Target, a fungal glutathione peroxidase: MAACKESPFYNFKVLDRNGREYPLSSTKGKVVLVVNTASKCSFTAQYQGLEDIYRQLREQYEEGFVILGFPCNQFLRQEPGSNDEIQSFCQLNYGVTFPVLAKVNVNGGQTAPIYRWLKKQKRESLGCRRITWNFTKFVIDRHGRVRSRWSPTRKPENLEAHLVELLKEH

Starting binder, a nanobody: EVQLVESGGGLVQPGGSLTLSCAASGFTFDDYIMAWYRQAPGKKRELVAGINSPGSITYMDSVKGRFTISRDNAKNSVYLQMNSLRAEDTAVYYCAAQDLDDSDPEYWGQGTLVTVSS

This is the structural model for those sequences.
């Protein structure tokens, strides 16, 4: 049997709010919910549902679950602020405690490599590979495999059963 | 040749209603976020509402509950239903199209004037 090959997910370079590398290797063994975010979107209230599910699943599964927020300004410029302004917004308005990372592009020639890879793993329900709006969700299992992609209209609270199912896997 | 042609602007009393239409041609309509922007005299152009091909929508705060954006992908058209109009809604309204790969609209219409006045 060939040696176990780690998922590419853990090797992508992503930056935190300060421009420093956020080590995706720290997510090995965890279920990861990846969400592209914006502060000035009709879906921005989903931050509350994301924080609620984050705290709930962390209480039950401790370090086994993480949410990664990727701010993105590509959808009608609904995330225009600096990384610092984005962090202040998330903290002050929704009490967000999960990592919100540096702003990225999710479509086009300057797409962050992690999003280029995620889009190849899963399409939306209508077959579109490109990210269609703010608050698109990708679910990554404990082995770095992309298990699902959820449209912007799917509220975070509707992901709970799916996330719990993956958290129970070894 | 790409065209975005707005219609439906005009003079209306406060509290009144108008429907703006935008007919698009010359590009793959389903690949674009469609949006309405407006520009009042002396002000910066601002996003009013946007809608992607599957139907996800955003509105600026001051128009939520009063304006409704919709699109008809079969007719390559986008609409803005404006209800409960106020004097501050007076502006030139522009139809715009943004490819999902871009950060800004690529195509703009010529605009249609909406005047809300007694």
């Amino acid at each position: 049997m060939a040696a176990c090959k780690e998922s590419p997910f853990y090797n992508f370079k992503v930056l935190d709010r300060n421009g420093r590398e956020y080590p995706l290797s720290s997510t090995k063994g965890k279920v990861v919910l990846v969400v592209n975010t914006a502060s000035k979107c009709s879906f921005t209230a989903q931050y509350q549902g994301l924080e609620d599910i984050y705290r709930q699943l962390r209480e039950q599964y401790e370090e086994g679950f993480v949410i990664l927020g990727f701010p993105c300004n590509q959808f009608l410029r609904q995330e225009p602020g600096s990384n610092d302004e984005i962090q202040s917004f998330c903290q002050l308005n929704y009490g967000v405690t999960f990592p919100v990372l540096a702003k990225v592009n999710v479509n086009g020639g300057q797409t962050a490599p992690i999003y280029r890879w995620l889009k190849k793993q899963k399409r939306e329900s209508l077959g579109c590979r490109r990210i269609t709006w703010n608050f698109t969700k990708f679910v990554i299992d404990r082995h770095g495999r992309v298990r699902s992609r959820w449209s912007p209209t799917r509220k975070p609270e509707n992901l709970e059963a799916h996330l719990v199912e993956l958290l129970k896997e070894h | 040749e790409v065209q975005l042609v707005e219609s439906g602007g005009g003079l209306v009393q406060p509290g009144g209603s108008l429907t703006l239409s935008c007919a698009a041609s010359g590009f793959t309509f389903d690949d674009y976020i469609m949006a309405w922007y407006r520009q009042a005299p002396g002000k910066k152009r601002e996003l009013v509402a946007g809608i992607n091909s599957p139907g996800s929508i955003t509105y600026m705060d001051s128009v939520k509950g009063r304006f409704t954006i919709s699109r008809d992908n079969a007719k390559n058209s986008v609409y803005l239903q404006m209800n409960s109009l106020r004097a501050e809604d007076t502006a030139v309204y522009y139809c715009a199209a943004q490819d999902l790969d871009d950060s800004d609209p690529e195509y703009w219409g010529q605009g249609t004037l909406v005047t809300v006045s007694s």

The site consists mostly of target loops, with hydrophobic Phe75, Leu76 and Trp133 and positively charged Arg77 and Arg130, plus helical Ser42 and Phe43. Numbering is sequential along each chain and follows no antibody scheme. All structures and effects on binding here are computed predictions, not laboratory measurements. Each candidate mutates the reference, the best binder so far.

## Candidate 1

What do N52S and L100Y do? Asn52 touches target Trp133 and hydrogen-bonds to the Thr132 backbone; Leu100 contacts target Phe75, Asn107, Arg130 and Thr132.

Prediction: The modelled interaction gets weaker. Both replacements keep their packing, but hydrogen bonds to target Thr132 and Asn107 disappear, as do salt bridges from binder Asp99 and Asp101 to Arg130. These polar losses may explain the decline.

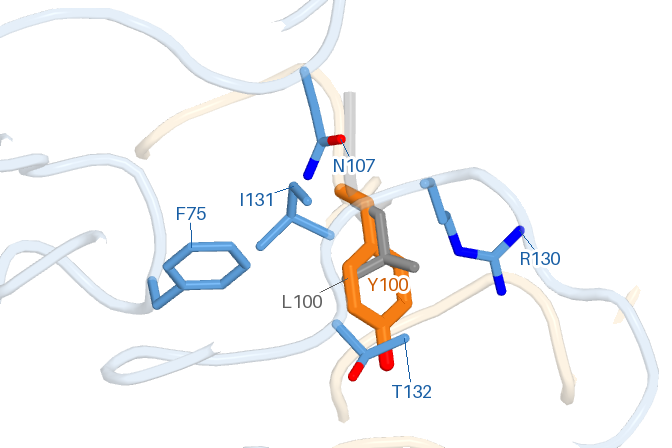
L100Y, with the old side chain gray and the new orange, beside target Phe75, Arg130 and Thr132 in blue. The close-ups each come from a single predicted structure, whose polar contacts are dashed; the description keeps to bonds found in a majority of the models.

## Candidate 2

Asp31 forms a salt bridge with target Arg130, and Ile33 rests against target Leu76 and Trp133. What follows from D31K and I33F?

Prediction: A much weaker modelled interaction, with no reliable binding arrangement. Charge repulsion, crowding by the ring, or both could be responsible.

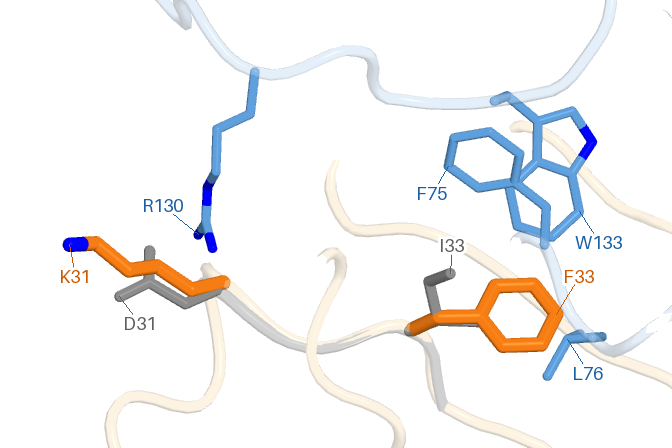
D31K and I33F overlaid on the reference pose, near target Leu76, Arg130 and Trp133.

## Candidate 3

How do G50Q and D104N fare, given that Gly50 grazes target Leu76 and Trp133 while Asp104 pairs with target Arg77?

Prediction: The modelled interaction weakens sharply, and the binder cannot be placed confidently. Glutamine may lack room, and asparagine gives up the charge that complements arginine.

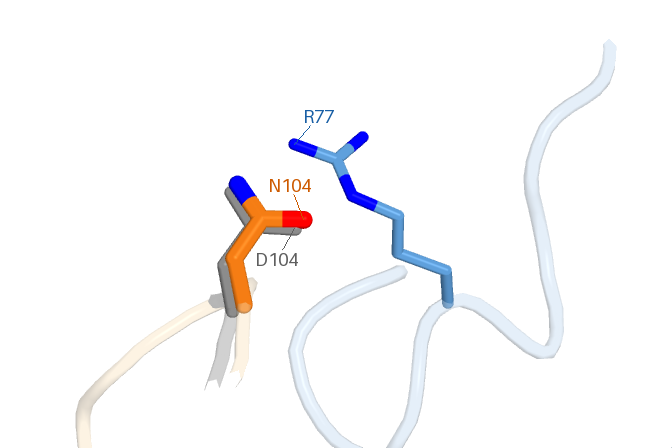
D104N overlaid on the reference pose, beside target Arg77.

## Candidate 4

What about N52P with T58N? Asn52 contacts target Thr132 and Trp133, and Thr58 lies against target Gln78 and Trp133.

Prediction: The modelled interaction gets stronger, making this the reference. Pro52 keeps the tryptophan contact without the Thr132 hydrogen bond, Asn58 only brushes target Phe43, and binder Ile33 reaches target Phe75. The contacts do not readily explain the gain.

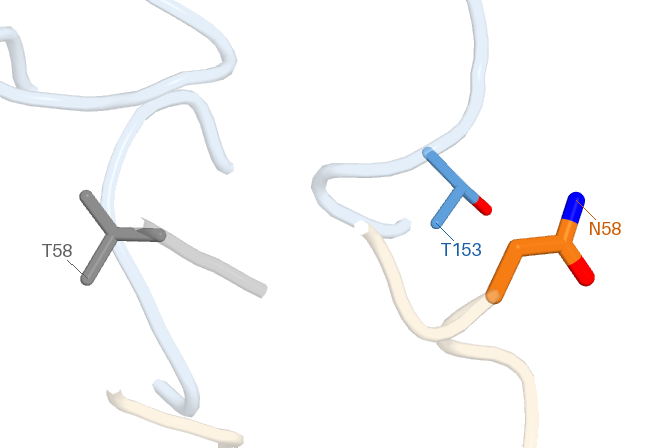
T58N near target Thr153, with the earlier binder overlaid on the candidate's pose.

## Candidate 5

Pro52 touches target Trp133; Asp101 hydrogen-bonds to target Gly108 and pairs with Arg130. What happens with P52A and D101I?

Prediction: The modelled interaction is far weaker, leaving no dependable pose. Isoleucine cannot replace the acid's polar bonds, and alanine offers less packing surface; either may matter.

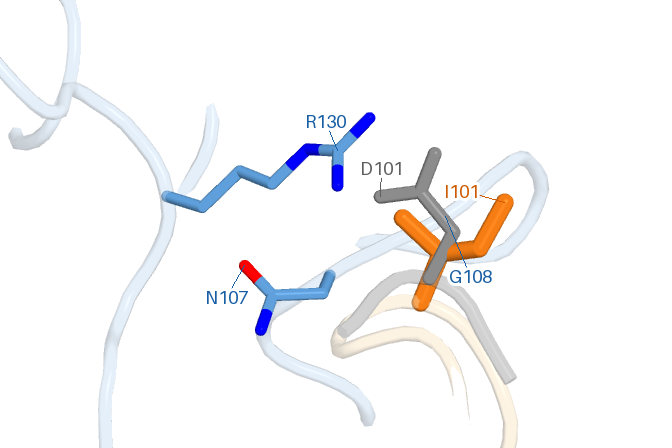
D101I beside target Asn107, Gly108 and Arg130.

## Candidate 6

What does S103E do where serine only skims target Gln74 and Arg77?

Prediction: It weakens the modelled interaction. Glu103 contacts target Asn73 and Gln74 and forms a salt bridge with Arg77, so contacts alone do not explain the result. Stripping water from the acid may cost more than the pairing returns.

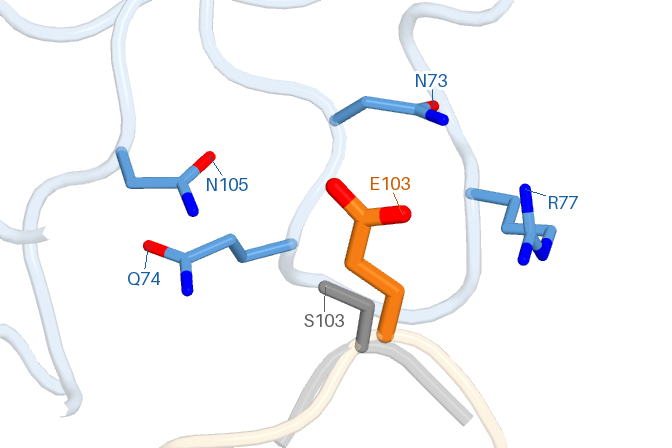
S103E beside target Asn73, Gln74 and Arg77.

## Candidate 7

Ser56 lightly touches target Thr153, and Asn58 brushes target Phe43. How do S56L and N58D affect things?

Prediction: The modelled interaction strengthens, and both mutations enter the reference. Leu56 nestles against target Phe43, Trp133 and Pro152. Asp58 touches target Cys41 and Trp133 and hydrogen-bonds to Gln78 and to Ser42, including its backbone. Hydrophobic burial and polar bonding plausibly both contribute.

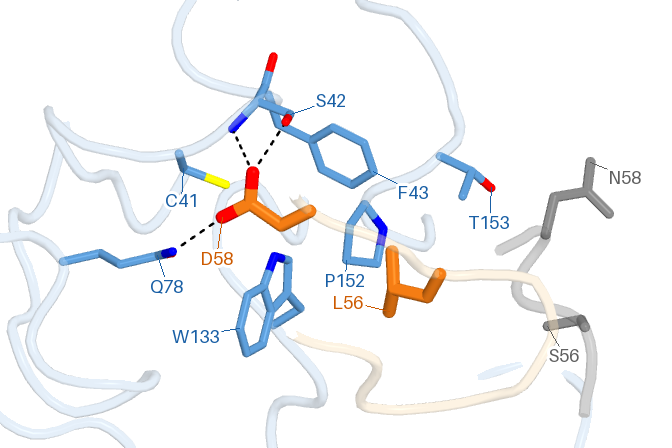
S56L and N58D near target Ser42, Phe43, Gln78 and Trp133, with the earlier binder overlaid.

## Candidate 8

What comes of I33Y, where isoleucine meets target Leu76 and Trp133?

Prediction: The modelled interaction becomes much weaker, and the binder's placement is uncertain. An aromatic ring is probably too bulky here, consistent with the earlier candidate containing I33F.

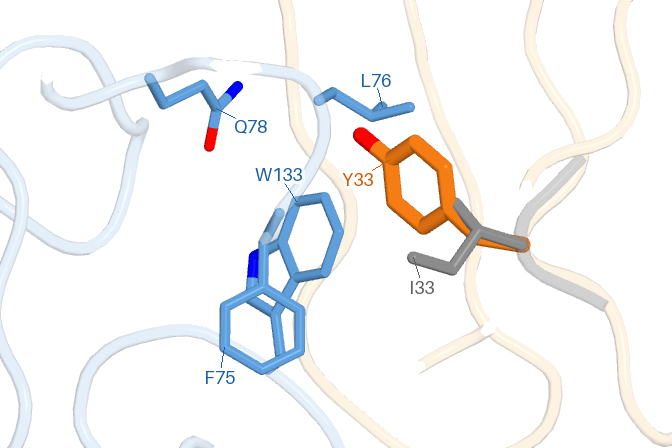
I33Y overlaid on the reference pose, near target Phe75, Leu76 and Trp133.

## Candidate 9

Asp58 hydrogen-bonds to target Ser42 and Gln78, and Gln98 to the target backbone at Gln74 and Leu76. What do D58T and Q98N bring?

Prediction: A far weaker modelled interaction, without a trustworthy pose. Threonine may disrupt the aspartate's bonds, while the shorter asparagine may not reach the backbone.

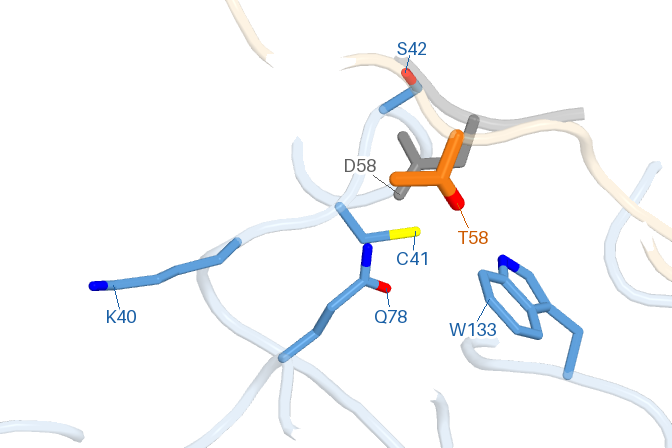
D58T overlaid on the reference pose, near target Ser42, Gln78 and Trp133.

## Candidate 10

How about L100I with S103Y? Leu100 lies against target Phe75, Arg130 and Thr132, while Ser103 skims the target loop around Gln74.

Prediction: The modelled interaction weakens greatly. Ile100 keeps that packing but loses a backbone hydrogen bond to target Asn107. Tyr103 adds packing and a bond to target Asn105, while binder Gln98 loses its bond to Leu76. The new shapes may distort the binder's CDR3 loop.

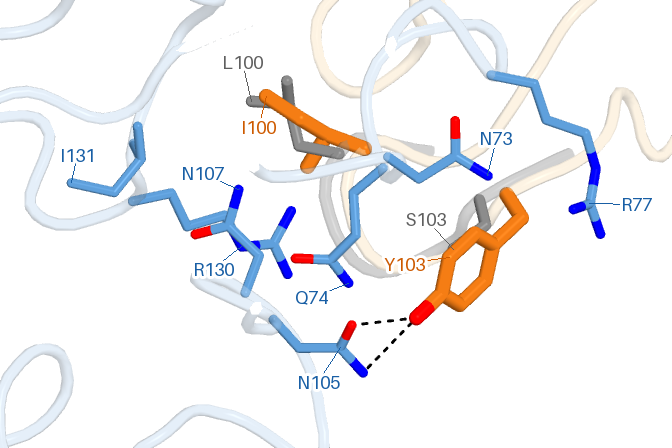
L100I and S103Y near target Gln74, Arg77, Asn105, Asn107 and Arg130.

## Candidate 11

Ile33 touches target Leu76 and Trp133, and Ser103 makes only glancing contact around target Gln74. What results from I33L and S103G?

Prediction: The modelled interaction gets much weaker. Contacts change little: Leu33 adds target Phe75, and binder Gln98 stops packing against Leu76. Altered branching or glycine's flexibility could matter, but the cause is unclear.

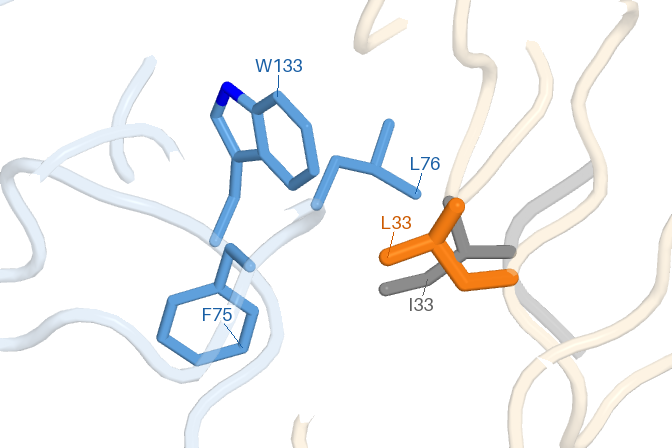
I33L beside target Phe75, Leu76 and Trp133.

## Candidate 12

Asp99 forms a salt bridge with target Arg130. What is the effect of D99K?

Prediction: A weaker modelled interaction. Lys99 finds no lasting partner, and its positive charge probably sits poorly near the arginine.

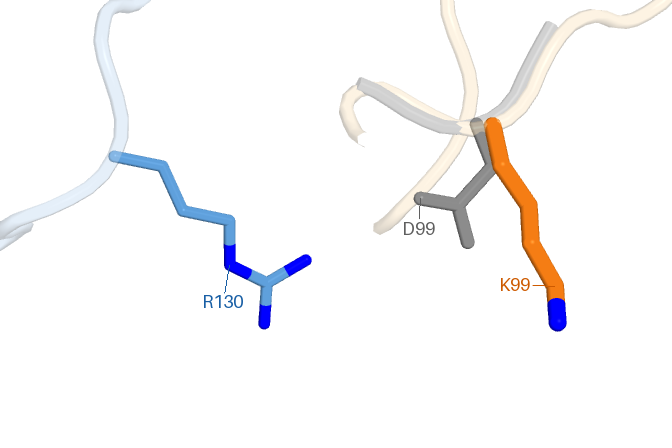
D99K beside target Arg130.

## Candidate 13

What does D101Y change, where aspartate touches target Gly108 and pairs with Arg130?

Prediction: It makes the modelled interaction far weaker. Tyr101 lies against target Asn107 and Gly108, but Arg130 loses its salt bridges to both binder positions 99 and 101. Packing seems a poor substitute for negative charge here.

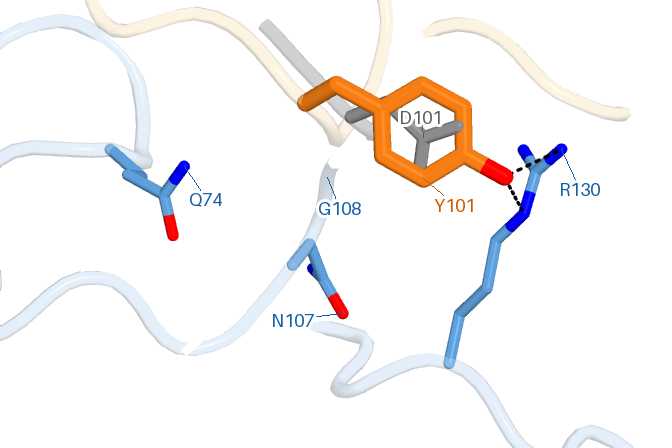
D101Y beside target Asn107, Gly108 and Arg130.

## Candidate 14

Asp58 contacts target Cys41, Ser42, Gln78 and Trp133. How does D58T fare alone?

Prediction: The modelled interaction weakens steeply. Thr58 retains target Gln78 and Trp133 but loses Cys41 and Ser42, and binder Gln98 lets go of Leu76. Although threonine is the starting residue, this reference appears to depend on aspartate's bonds to Ser42.

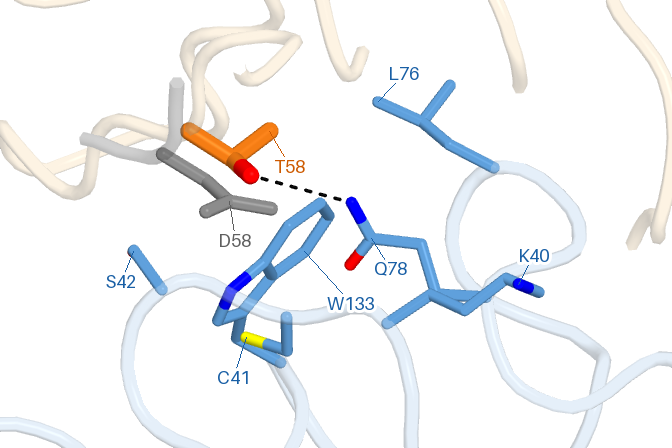
D58T beside target Cys41, Ser42, Gln78 and Trp133.

## Candidate 15

Glu106 has no consistent contact with the target. What follows from E106M?

Prediction: A stronger modelled interaction, so the mutation joins the reference. Met106 lies against target Arg77, possibly covering its hydrocarbon stem, and binder Ile33 regains target Phe75. The gain comes despite binder Asp99 losing its salt bridge and Leu100 losing target Arg130 and Thr132.

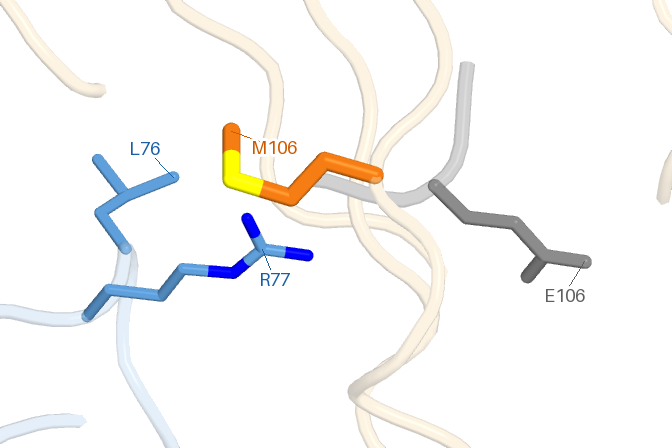
E106M near target Leu76 and Arg77, with the earlier binder overlaid.

## Candidate 16

What do G50I and Y59F do, where Gly50 grazes target Leu76 and Tyr59 just reaches target Ser42?

Prediction: The modelled interaction turns much weaker. Ile50 presses against target Leu76 and Trp133, while Phe59 makes no stable contact. Binder Ala35 loses Leu76 and Asp58 loses its bond to the Ser42 backbone, suggesting that added bulk displaces neighbouring contacts.

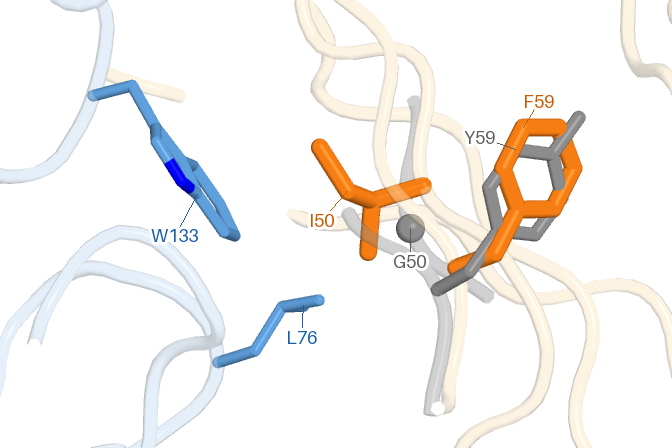
G50I and Y59F with target Leu76 and Trp133.

## Candidate 17

Gly55 scarcely contacts target Thr153. What happens with G55T?

Prediction: The modelled interaction is essentially unchanged, and the reference stays. Binder Leu100 regains target Arg130, but Thr55 has no regular partner, so it probably lies outside the main interface.

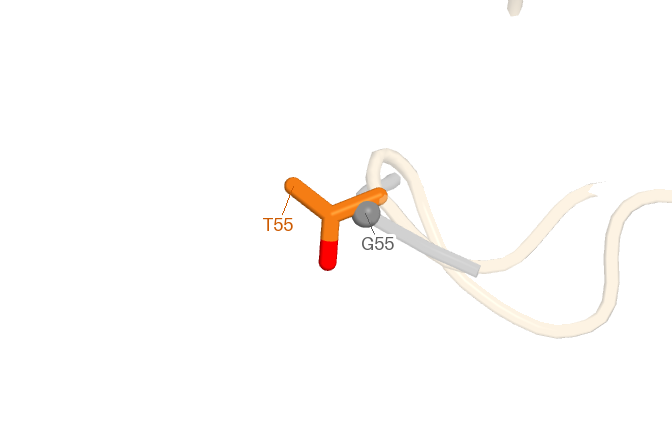
G55T, with no target residue close enough to draw.

## What does this target want?

The best design carries N52P, S56L, T58D (by way of asparagine) and E106M, and its modelled interaction is far stronger than the starting binder's.

Final sequence: EVQLVESGGGLVQPGGSLTLSCAASGFTFDDYIMAWYRQAPGKKRELVAGIPSPGLIDYMDSVKGRFTISRDNAKNSVYLQMNSLRAEDTAVYYCAAQDLDDSDPMYWGQGTLVTVSS

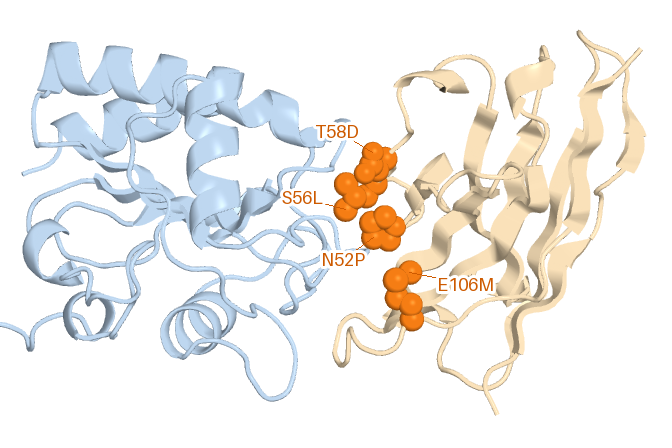
The final complex, with the target pale blue, the binder pale orange and side chains that differ from the start as orange spheres.

The predictions favor compact hydrophobic cover for target Phe43, Phe75, Leu76 and Trp133, supplied by binder Ile33, Ala35, Leu47, Pro52, Leu56 and Leu100, with Gly50 apparently leaving room. Around this patch they favor precise hydrogen bonding: binder Asp58 to target Ser42 and Gln78, and binder Gln98 to the target backbone at Gln74 and Leu76. Binder Asp31 and Asp101 complement target Arg130, while binder Asp104 and Met106 offer charge and packing to target Arg77.

Single mutations argue against tyrosine at binder positions 33 and 101, threonine at 58, lysine at 99 and glutamate at 103. Bulk at 50 and removal of the acids at 31 or 104 also look unfavorable, though these appear only in paired mutations. Extra contacts alone do not ensure stronger predicted binding, especially when existing polar bonds are lost in exchange.